# Substitutions in a minibinder against a WYL domain-containing protein

The target was a WYL domain-containing protein from Thalassospira sp.

Target sequence: MDMLDFLEDAIDQMRVISITYAPGDRVIEPHALGRTRDGHYVLRAYQTSGATSSGKPEGWKLFRVDRIYDACGLDMKFEFPRPLYNPLDSAMRGGVIAHL

Starting binder sequence: QFSFSVSNFSGLTDDQLVELFENEIEEYIMNQLGNPYGEKSEEEKKEELEALAKIVKEVGSEKFAEAVLKVLKEFDPEAYKELKKELAQ

Structure prediction before any mutation:
């Protein structure tokens, strides 16, 4: 399965996923997938645990899809978007592909 | 919270600069400075932009500076303008 297809499917199913994204593995709730103005694919997700190179491990994160080394679905779903979620993501000026 | 250190950024090889950018600087810009869900005050952002400017100056690579500015312009245009001012000093 293509990474973009996997991420879109995870958003559609509200599935918790694990990604390998430097400096390590992260557990996230994927909320929106889109493109920046420059055409890079980015994923907006709420990280619940795992690695980080900046800030707290729990919180709202933005990931470059081309920096995701690997991803897998976990046997868990989340039921609601995290509070204050905005599907009109300011990082996705090139268009939103999928969102909650 | 701005937390990365300036102390080890000078003298990096091209490979080390790429790794620094991908592992620390880009994510910092995307997830700290340009994070619409962040709660940083204007004073905190200004202090962190000054620190980022010191890193860019200490690295001393025009290519690295351009990469930092490009990502900042993409994710936080106001901070981009401020960083350009800091780098011109």
């Amino acid at each position: 399965m293509d990474m973009l297809d996997f991420l879109e499917d995870a958003i559609d199913q509200m599935r918790v996923i694990s990604i390998t994204y430097a400096p390590g593995d992260r557990v996230i709730e994927p909320h929106a997938l889109g493109r920046t103005r420059d055409g890079h694919y980015v994923l907006r997700a709420y990280q619940t645990s795992g690695a980080t190179s900046s800030g707290k491990p729990e919180g709202w994160k933005l990931f470059r899809v081309d920096r995701i080394y690997d991803a897998c679905g976990l046997d868990m779903k989340f039921e609601f978007p995290r509070p204050l979620y905005n599907p009109l993501d300011s990082a996705m000026r090139g268009g939103v592909i999928a969102h909650l | 919270q701005f937390s990365f250190s300036v102390s080890n950024f000078s003298g990096l090889t091209d490979d080390q600069l790429v790794e620094l950018f991908e592992n620390e600087i880009e994510e910092y810009i995307m997830n700290q400075l340009g994070n619409p869900y962040g709660e940083k005050s204007e004073e905190e952002k200004k202090e962190e932009l000054e620190a980022l400017a010191k890193i860019v100056k200490e690295v001393g690579s025009e290519k690295f500076a351009e990469a930092v500015l490009k990502v900042l312009k993409e994710f936080d245009p106001e901070a981009y303008k401020e960083l350009k001012k800091e780098l011109a000093q």

Nothing was measured in a laboratory; all structures and outcomes were computed predictions.

## Round 1: Y28M

Y28M replaced a tyrosine in binder helix 1 that only grazed the target's Ser54. The substitution was predicted to weaken binding greatly. The variant could not be placed reliably on the target, and the marginal contact of Tyr28 did not explain so large an effect.

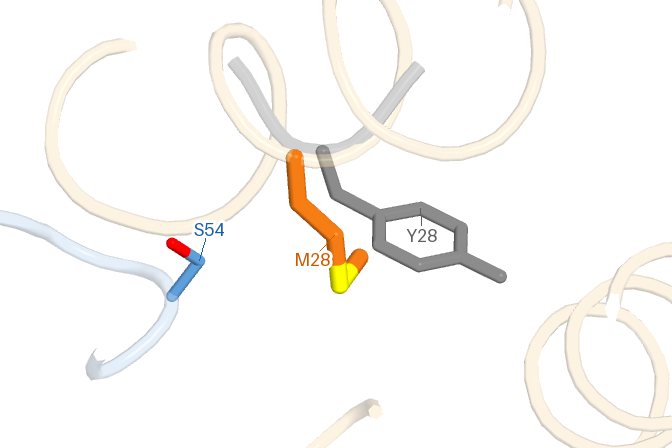
Y28M beside target Ser54, with the old side chain in gray, the new one in orange and target residues in blue. Each close-up shows one of several predicted models, with close polar atoms joined by dashes; the text counts only contacts that most of the models share.

## Round 2: E27L and P36D

E27L removed a helix 1 glutamate that formed a salt bridge with target Arg26 and a hydrogen bond with target Ser53, while P36D replaced a loop proline resting against target Arg44. The modelled interaction got much weaker, and no dependable complex emerged. Leucine could supply neither polar bond, and losing proline may have loosened the loop, but the two effects were not separated.

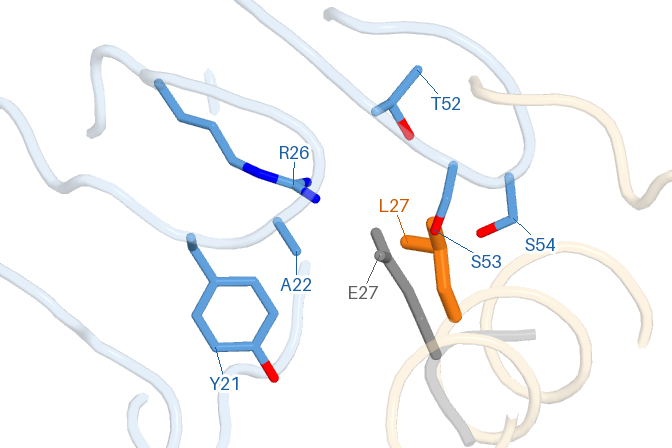
E27L overlaid on the earlier pose, with target residues including Arg26, Ser53 and Ser54.

## Round 3: A88E

A88E put an acidic side chain in binder helix 4, where alanine had no lasting contact with the target. Predicted binding was essentially unchanged, and the starting sequence remained the working design. Glu88 also stayed clear of the target. A hydrogen bond from binder Asn35 to the backbone of target Trp60 disappeared without evident cost.

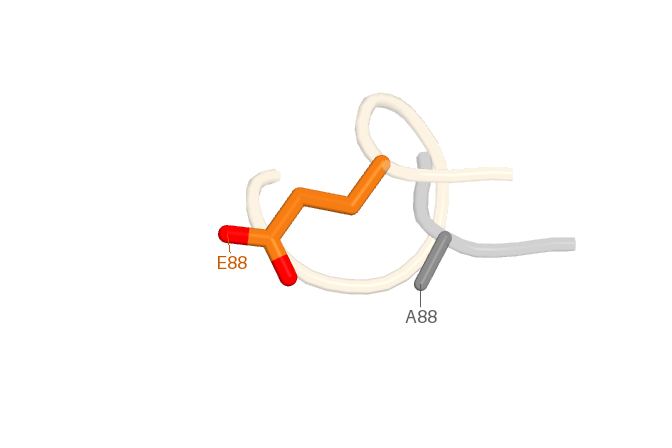
A88E, with no target residue near enough to show.

## Round 4: Q32Y

Q32Y introduced an aromatic ring in helix 1, where glutamine lay against target Ser54. This was expected to hurt binding badly. With no trustworthy bound structure, the cause could only be inferred: the bulky, rigid ring may have fitted poorly beside this target loop.

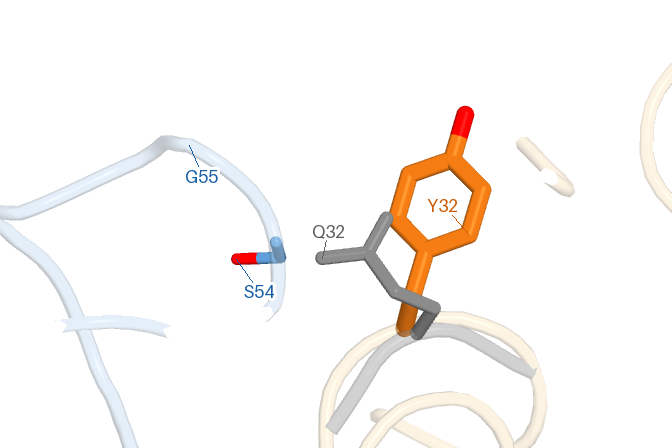
Q32Y beside target Ser54 and Gly55.

## Round 5: E22D and E26A

E22D shortened a helix 1 glutamate that lay along target Arg67 and paired with its charge. E26A removed a second glutamate, which bridged to target Arg64 and Arg67. Together they were predicted to weaken binding sharply, leaving the binder's position uncertain. Poorer charge pairing with the arginines was a likely reason, though neither substitution was tested alone.

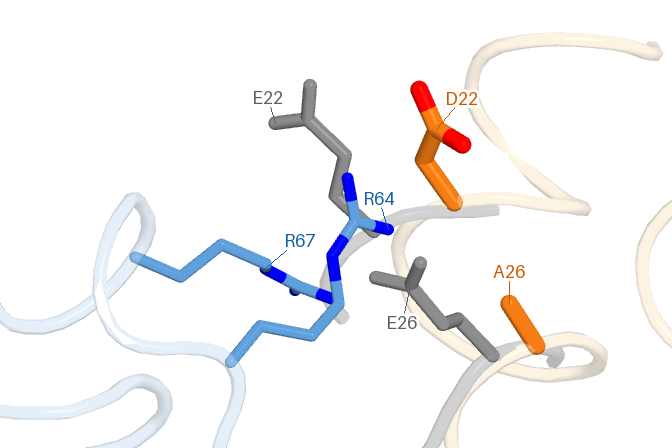
E22D and E26A with target Arg64 and Arg67.

## Round 6: F75I

F75I replaced a helix 3 phenylalanine that nestled against the target's Thr36, Leu62 and Ala91. The modelled interaction became far weaker, and new contacts could not be assigned. Because isoleucine is also hydrophobic, this patch probably depended on the reach or flat shape of the ring.

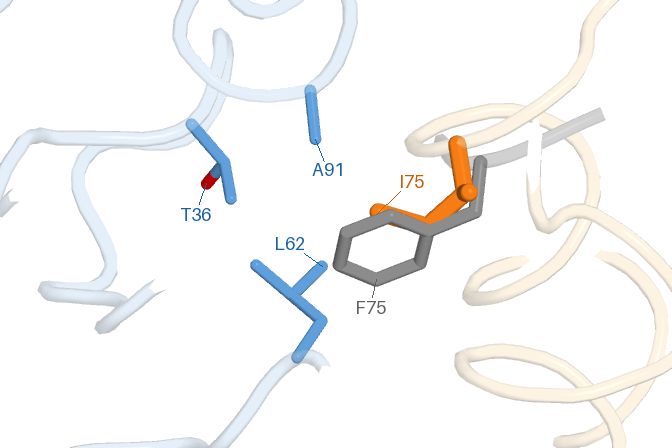
F75I with target Thr36, Leu62 and Ala91.

## Round 7: N31E and Y37F

N31E changed a helix 1 asparagine that touched target Lys61 and hydrogen-bonded to the backbone of target Leu62. Y37F changed a loop tyrosine that lay against the target's Arg44, Trp60 and Tyr85 and hydrogen-bonded to its Asn86 backbone. The pair was expected to hurt severely and gave no reliable complex. Both substitutions removed a side-chain hydrogen-bond donor, so either could have broken a link to the target backbone.

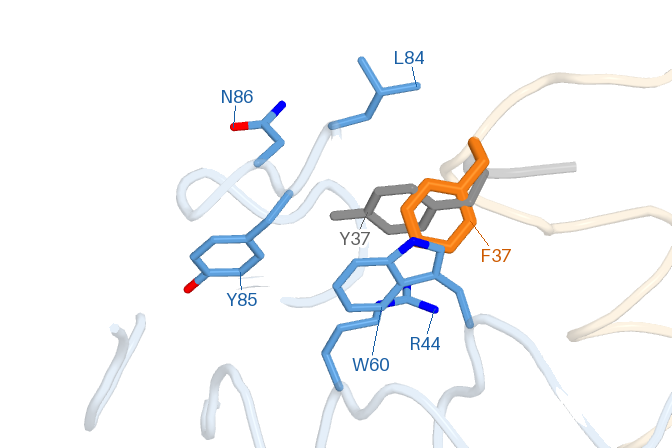
Y37F overlaid on the earlier pose, with target residues including Arg44, Trp60 and Asn86.

## Round 8: V6A and M30I

V6A trimmed a binder loop residue with no persistent target contact. M30I replaced a helix 1 methionine that packed against the target's Leu62, Phe63 and Arg64. The combination was predicted to strengthen binding, and both substitutions entered the working design.

Ile30 retained contact with target Leu62 and Arg64 but not Phe63, Ala6 stayed off the interface, and binder Phe75 lost its contact with target Ala91. A compact, less flexible isoleucine may have suited the site, although its contribution could not be separated from that of V6A.

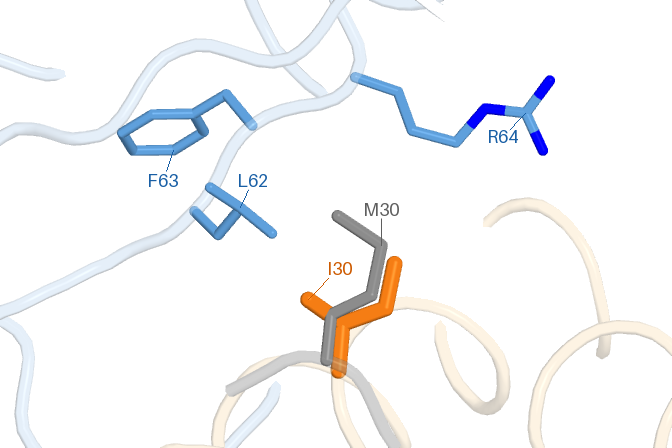
M30I with target Leu62, Phe63 and Arg64.

## Round 9: E26K and E74K

E26K and E74K reversed two binder charges. Glu26 had paired with target Arg64 and Arg67, while Glu74 in helix 3 had hydrogen-bonded to target Thr36 and His40 and sat against the like-charged target Asp38. The modelled interaction weakened drastically, with no clear binding arrangement. Any relief of repulsion near Asp38 was presumably outweighed by a lysine facing the arginines, by lost hydrogen bonds, or by both.

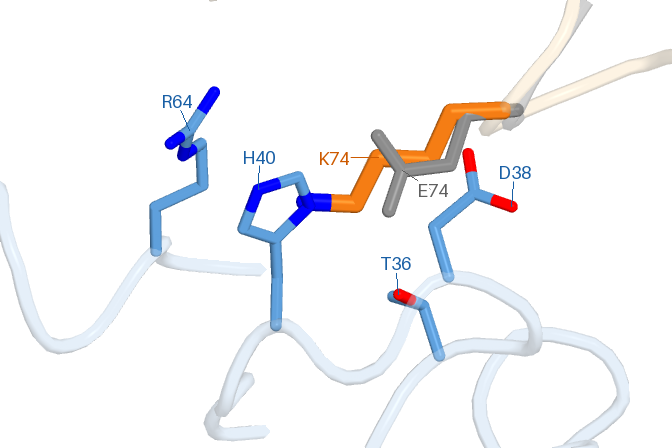
E74K overlaid on the earlier pose, with target Thr36, Asp38, His40 and Arg64.

## Round 10: E26D

E26D kept the negative charge that paired with target Arg64 and Arg67 and shortened the side chain by one carbon. Binding was predicted to weaken greatly, and the binder could not be positioned with confidence. Charge alone therefore seemed insufficient; the carboxylate probably needed glutamate's length to reach both arginines.

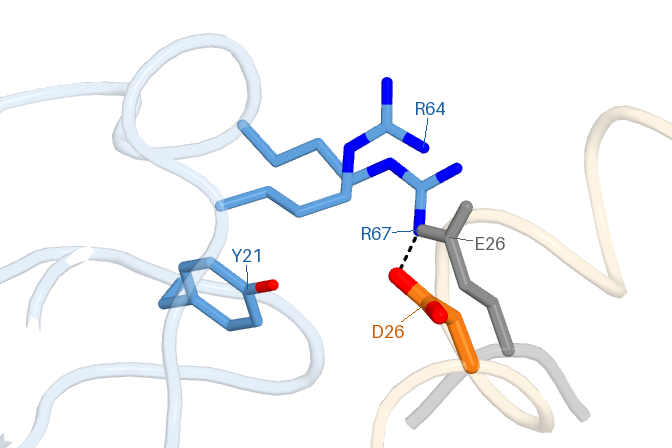
E26D with target Tyr21, Arg64 and Arg67.

## Round 11: Y37N

Y37N put a small amide in place of the loop tyrosine, which in the working design contacted the target's Arg44, Trp60 and Leu84 and hydrogen-bonded to its Asn86 backbone. The substitution was expected to do substantial harm to binding. No credible complex was obtained, but asparagine was probably too short to reproduce either the ring's packing or the hydrogen bond.

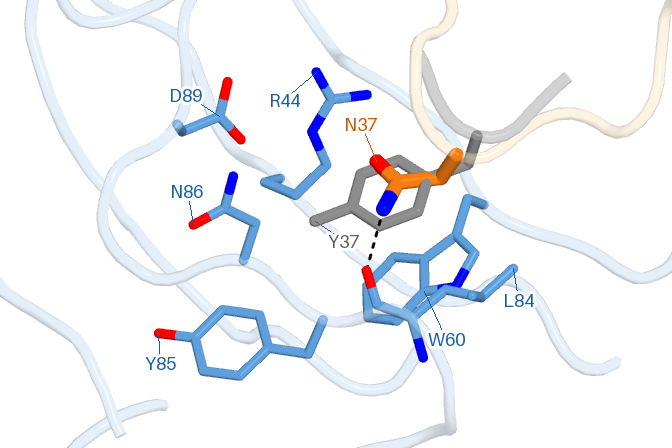
Y37N among target residues including Arg44, Trp60, Leu84 and Asn86.

## Round 12: K40F

K40F exchanged a binder loop lysine, which made no consistent target contact, for phenylalanine. The modelled interaction got stronger, and the substitution was carried forward.

Phe40 did not engage the target either, but binder Gln32 gained a hydrogen bond to target Ser54 and a contact with target Gly55. The benefit thus appeared indirect, perhaps arising from a change in how the binder loop and the nearby end of helix 1 settled.

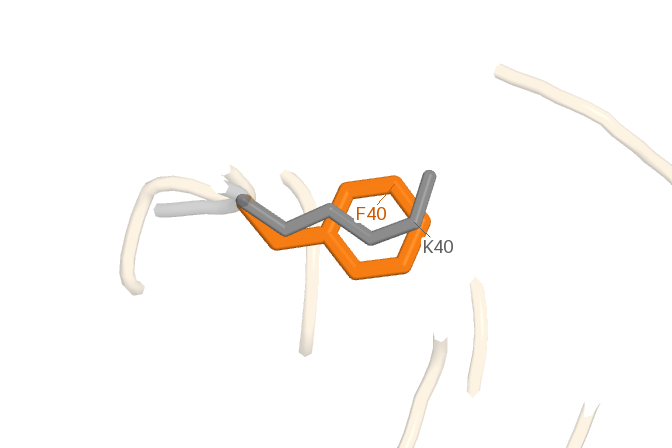
K40F, with no target residue within drawing range.

## Round 13: E26R and Y37R

E26R replaced the glutamate paired with target Arg64 and Arg67. Y37R replaced the tyrosine that rested on the target's Arg44 and Trp60 and bonded to its Asn86 backbone. These substitutions were predicted to weaken binding severely, and their contacts could not be resolved. Each brought a positive charge to a site already holding a target arginine, so repulsion may have compounded the loss of the original contacts.

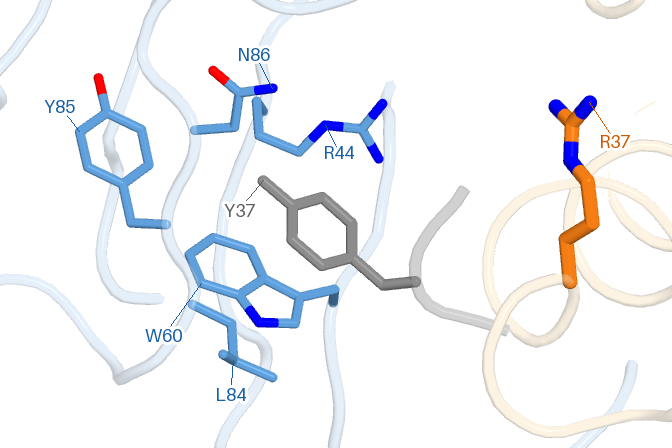
Y37R overlaid on the earlier pose, with target residues including Arg44, Trp60 and Asn86.

## Round 14: I30L

I30L swapped the isoleucine packed against target Leu62 and Arg64 for its isomer. The modelled interaction got much weaker. Leu30 only brushed those two residues, and binder Gln32 lost its hydrogen bond to target Ser54, although binder Tyr37 gained a contact with target Leu84. Since size and hydrophobicity hardly changed, the position of the side-chain branch probably determined the fit.

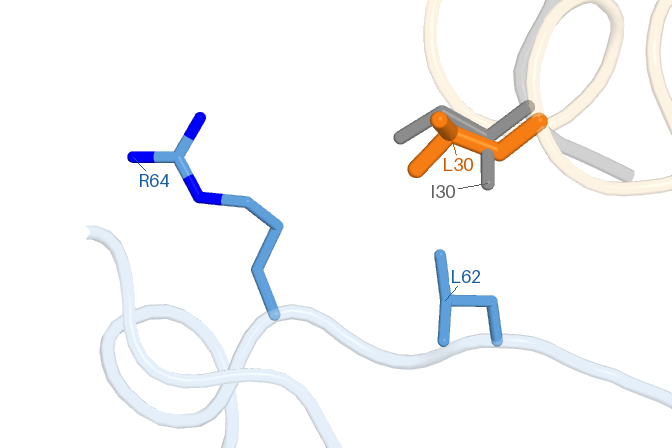
I30L with target Leu62 and Arg64.

## Round 15: E27D and I30G

E27D shortened the glutamate that paired with target Arg26 and hydrogen-bonded to both the side chain and backbone of target Ser53. I30G removed the side chain lying against target Leu62 and Arg64. The pair was expected to hurt greatly, and no convincing bound arrangement remained. Shorter reach, lost packing and glycine's tendency to destabilize helices were all plausible causes.

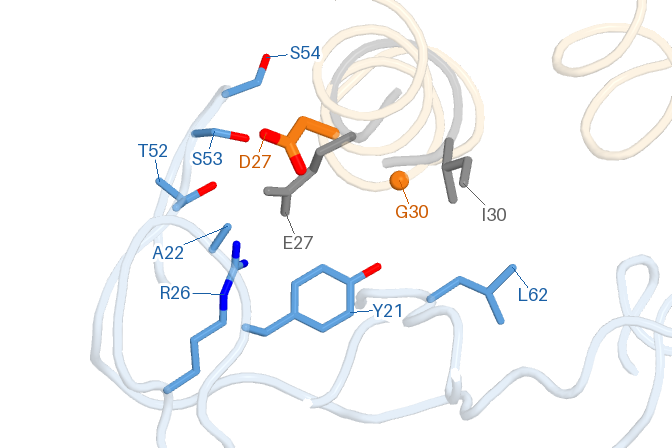
E27D and I30G overlaid on the earlier pose, with target residues including Arg26, Ser53 and Leu62.

## Round 16: Q32D

Q32D placed aspartate where glutamine hydrogen-bonded to target Ser54 and touched both it and target Gly55. The substitution was expected to help and joined the working design.

Asp32 kept the hydrogen bond and packing with Ser54 but no longer touched Gly55, so the contacts alone did not explain the gain. A preference for a short polar group beside this target loop would fit both this result and that of Q32Y.

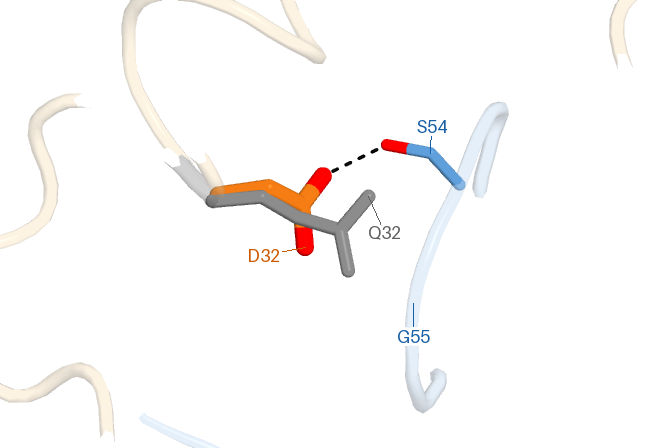
Q32D beside target Ser54 and Gly55.

## Round 17: E26R

E26R, this time alone, reversed the charge of the glutamate bridging to target Arg64 and Arg67. The modelled interaction became far weaker, with no reliable placement of the binder. This substitution was thus damaging without Y37R, most likely because it traded the salt bridges for repulsion.

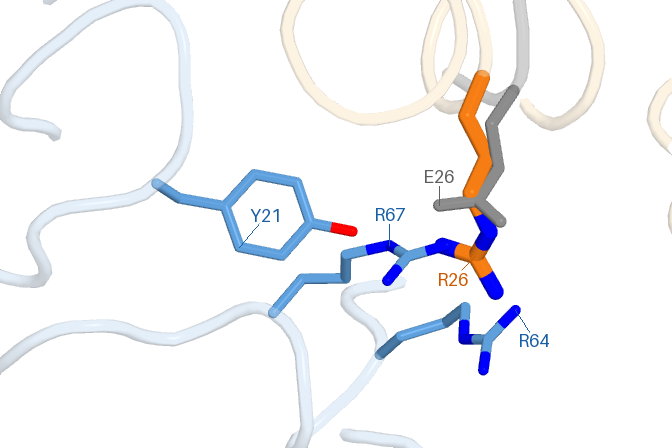
E26R overlaid on the earlier pose, with target Tyr21, Arg64 and Arg67.

## Round 18: Q1G and K81E

Q1G altered the binder's first residue and K81E reversed a charge in helix 4; neither original residue had a sustained target contact. Predicted binding stayed about level, and the pair was not retained. The new residues also lay outside the interface, consistent with the lack of effect.

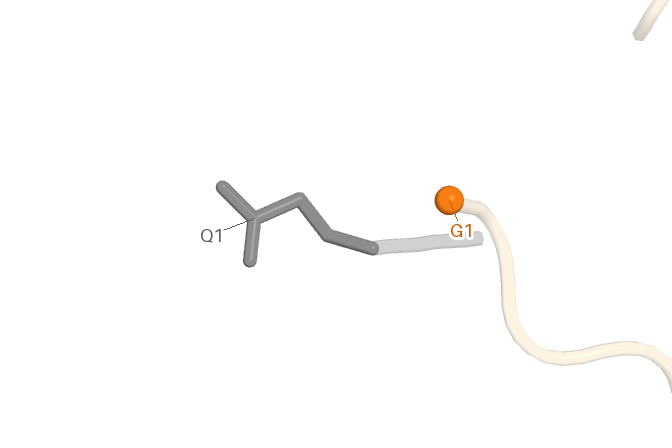
Q1G, with no target residue close enough to appear.

## The final design

The best design came from round 16 and carried V6A, M30I, Q32D and K40F. It was predicted to bind far more strongly than the starting design, and its interface was modelled with confidence.

Final binder sequence: QFSFSASNFSGLTDDQLVELFENEIEEYIINDLGNPYGEFSEEEKKEELEALAKIVKEVGSEKFAEAVLKVLKEFDPEAYKELKKELAQ

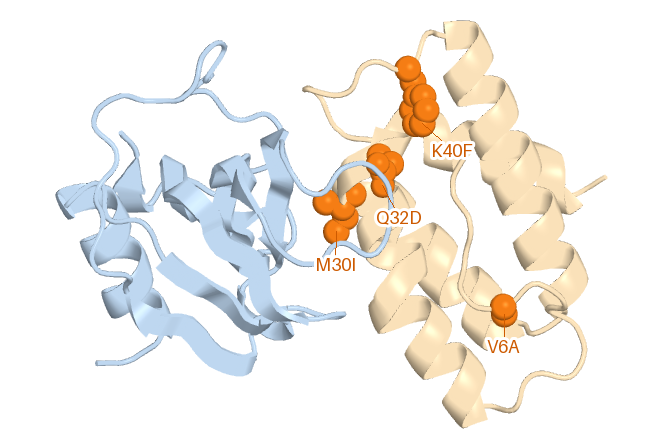
The final complex, with the target in pale blue, the binder in pale orange and side chains that differ from the start as orange spheres.

## What the predictions favored

The predictions favored an acidic face on binder helix 1, with Glu22 against target Arg67, Glu26 bridging target Arg64 and Arg67, and Glu27 engaging target Arg26 and Ser53. The evidence was clearest for Glu26, where even aspartate was strongly disfavored; the other two were changed only in pairs. On the same helix, isoleucine was preferred to leucine at position 30, against target Leu62 and Arg64, and aspartate fared best at position 32, beside target Ser54.

Binder Asn31, Asn35 and Tyr37 hydrogen-bonded to the target backbone, and binder Glu74 to target Thr36 and His40. The models favored retaining the binder's aromatic residues: Tyr37 against target Arg44 and Trp60, Phe75 against target Thr36, Val42 and Leu62, and Tyr28 despite its slight contact. Outside the interface, phenylalanine was favored over lysine at binder position 40.

The changes to avoid, according to these predictions, were positive charges facing the target's arginines, shorter acids at its salt bridges, a bulky ring at binder position 32, and removal of the rings at binder positions 28, 37 and 75.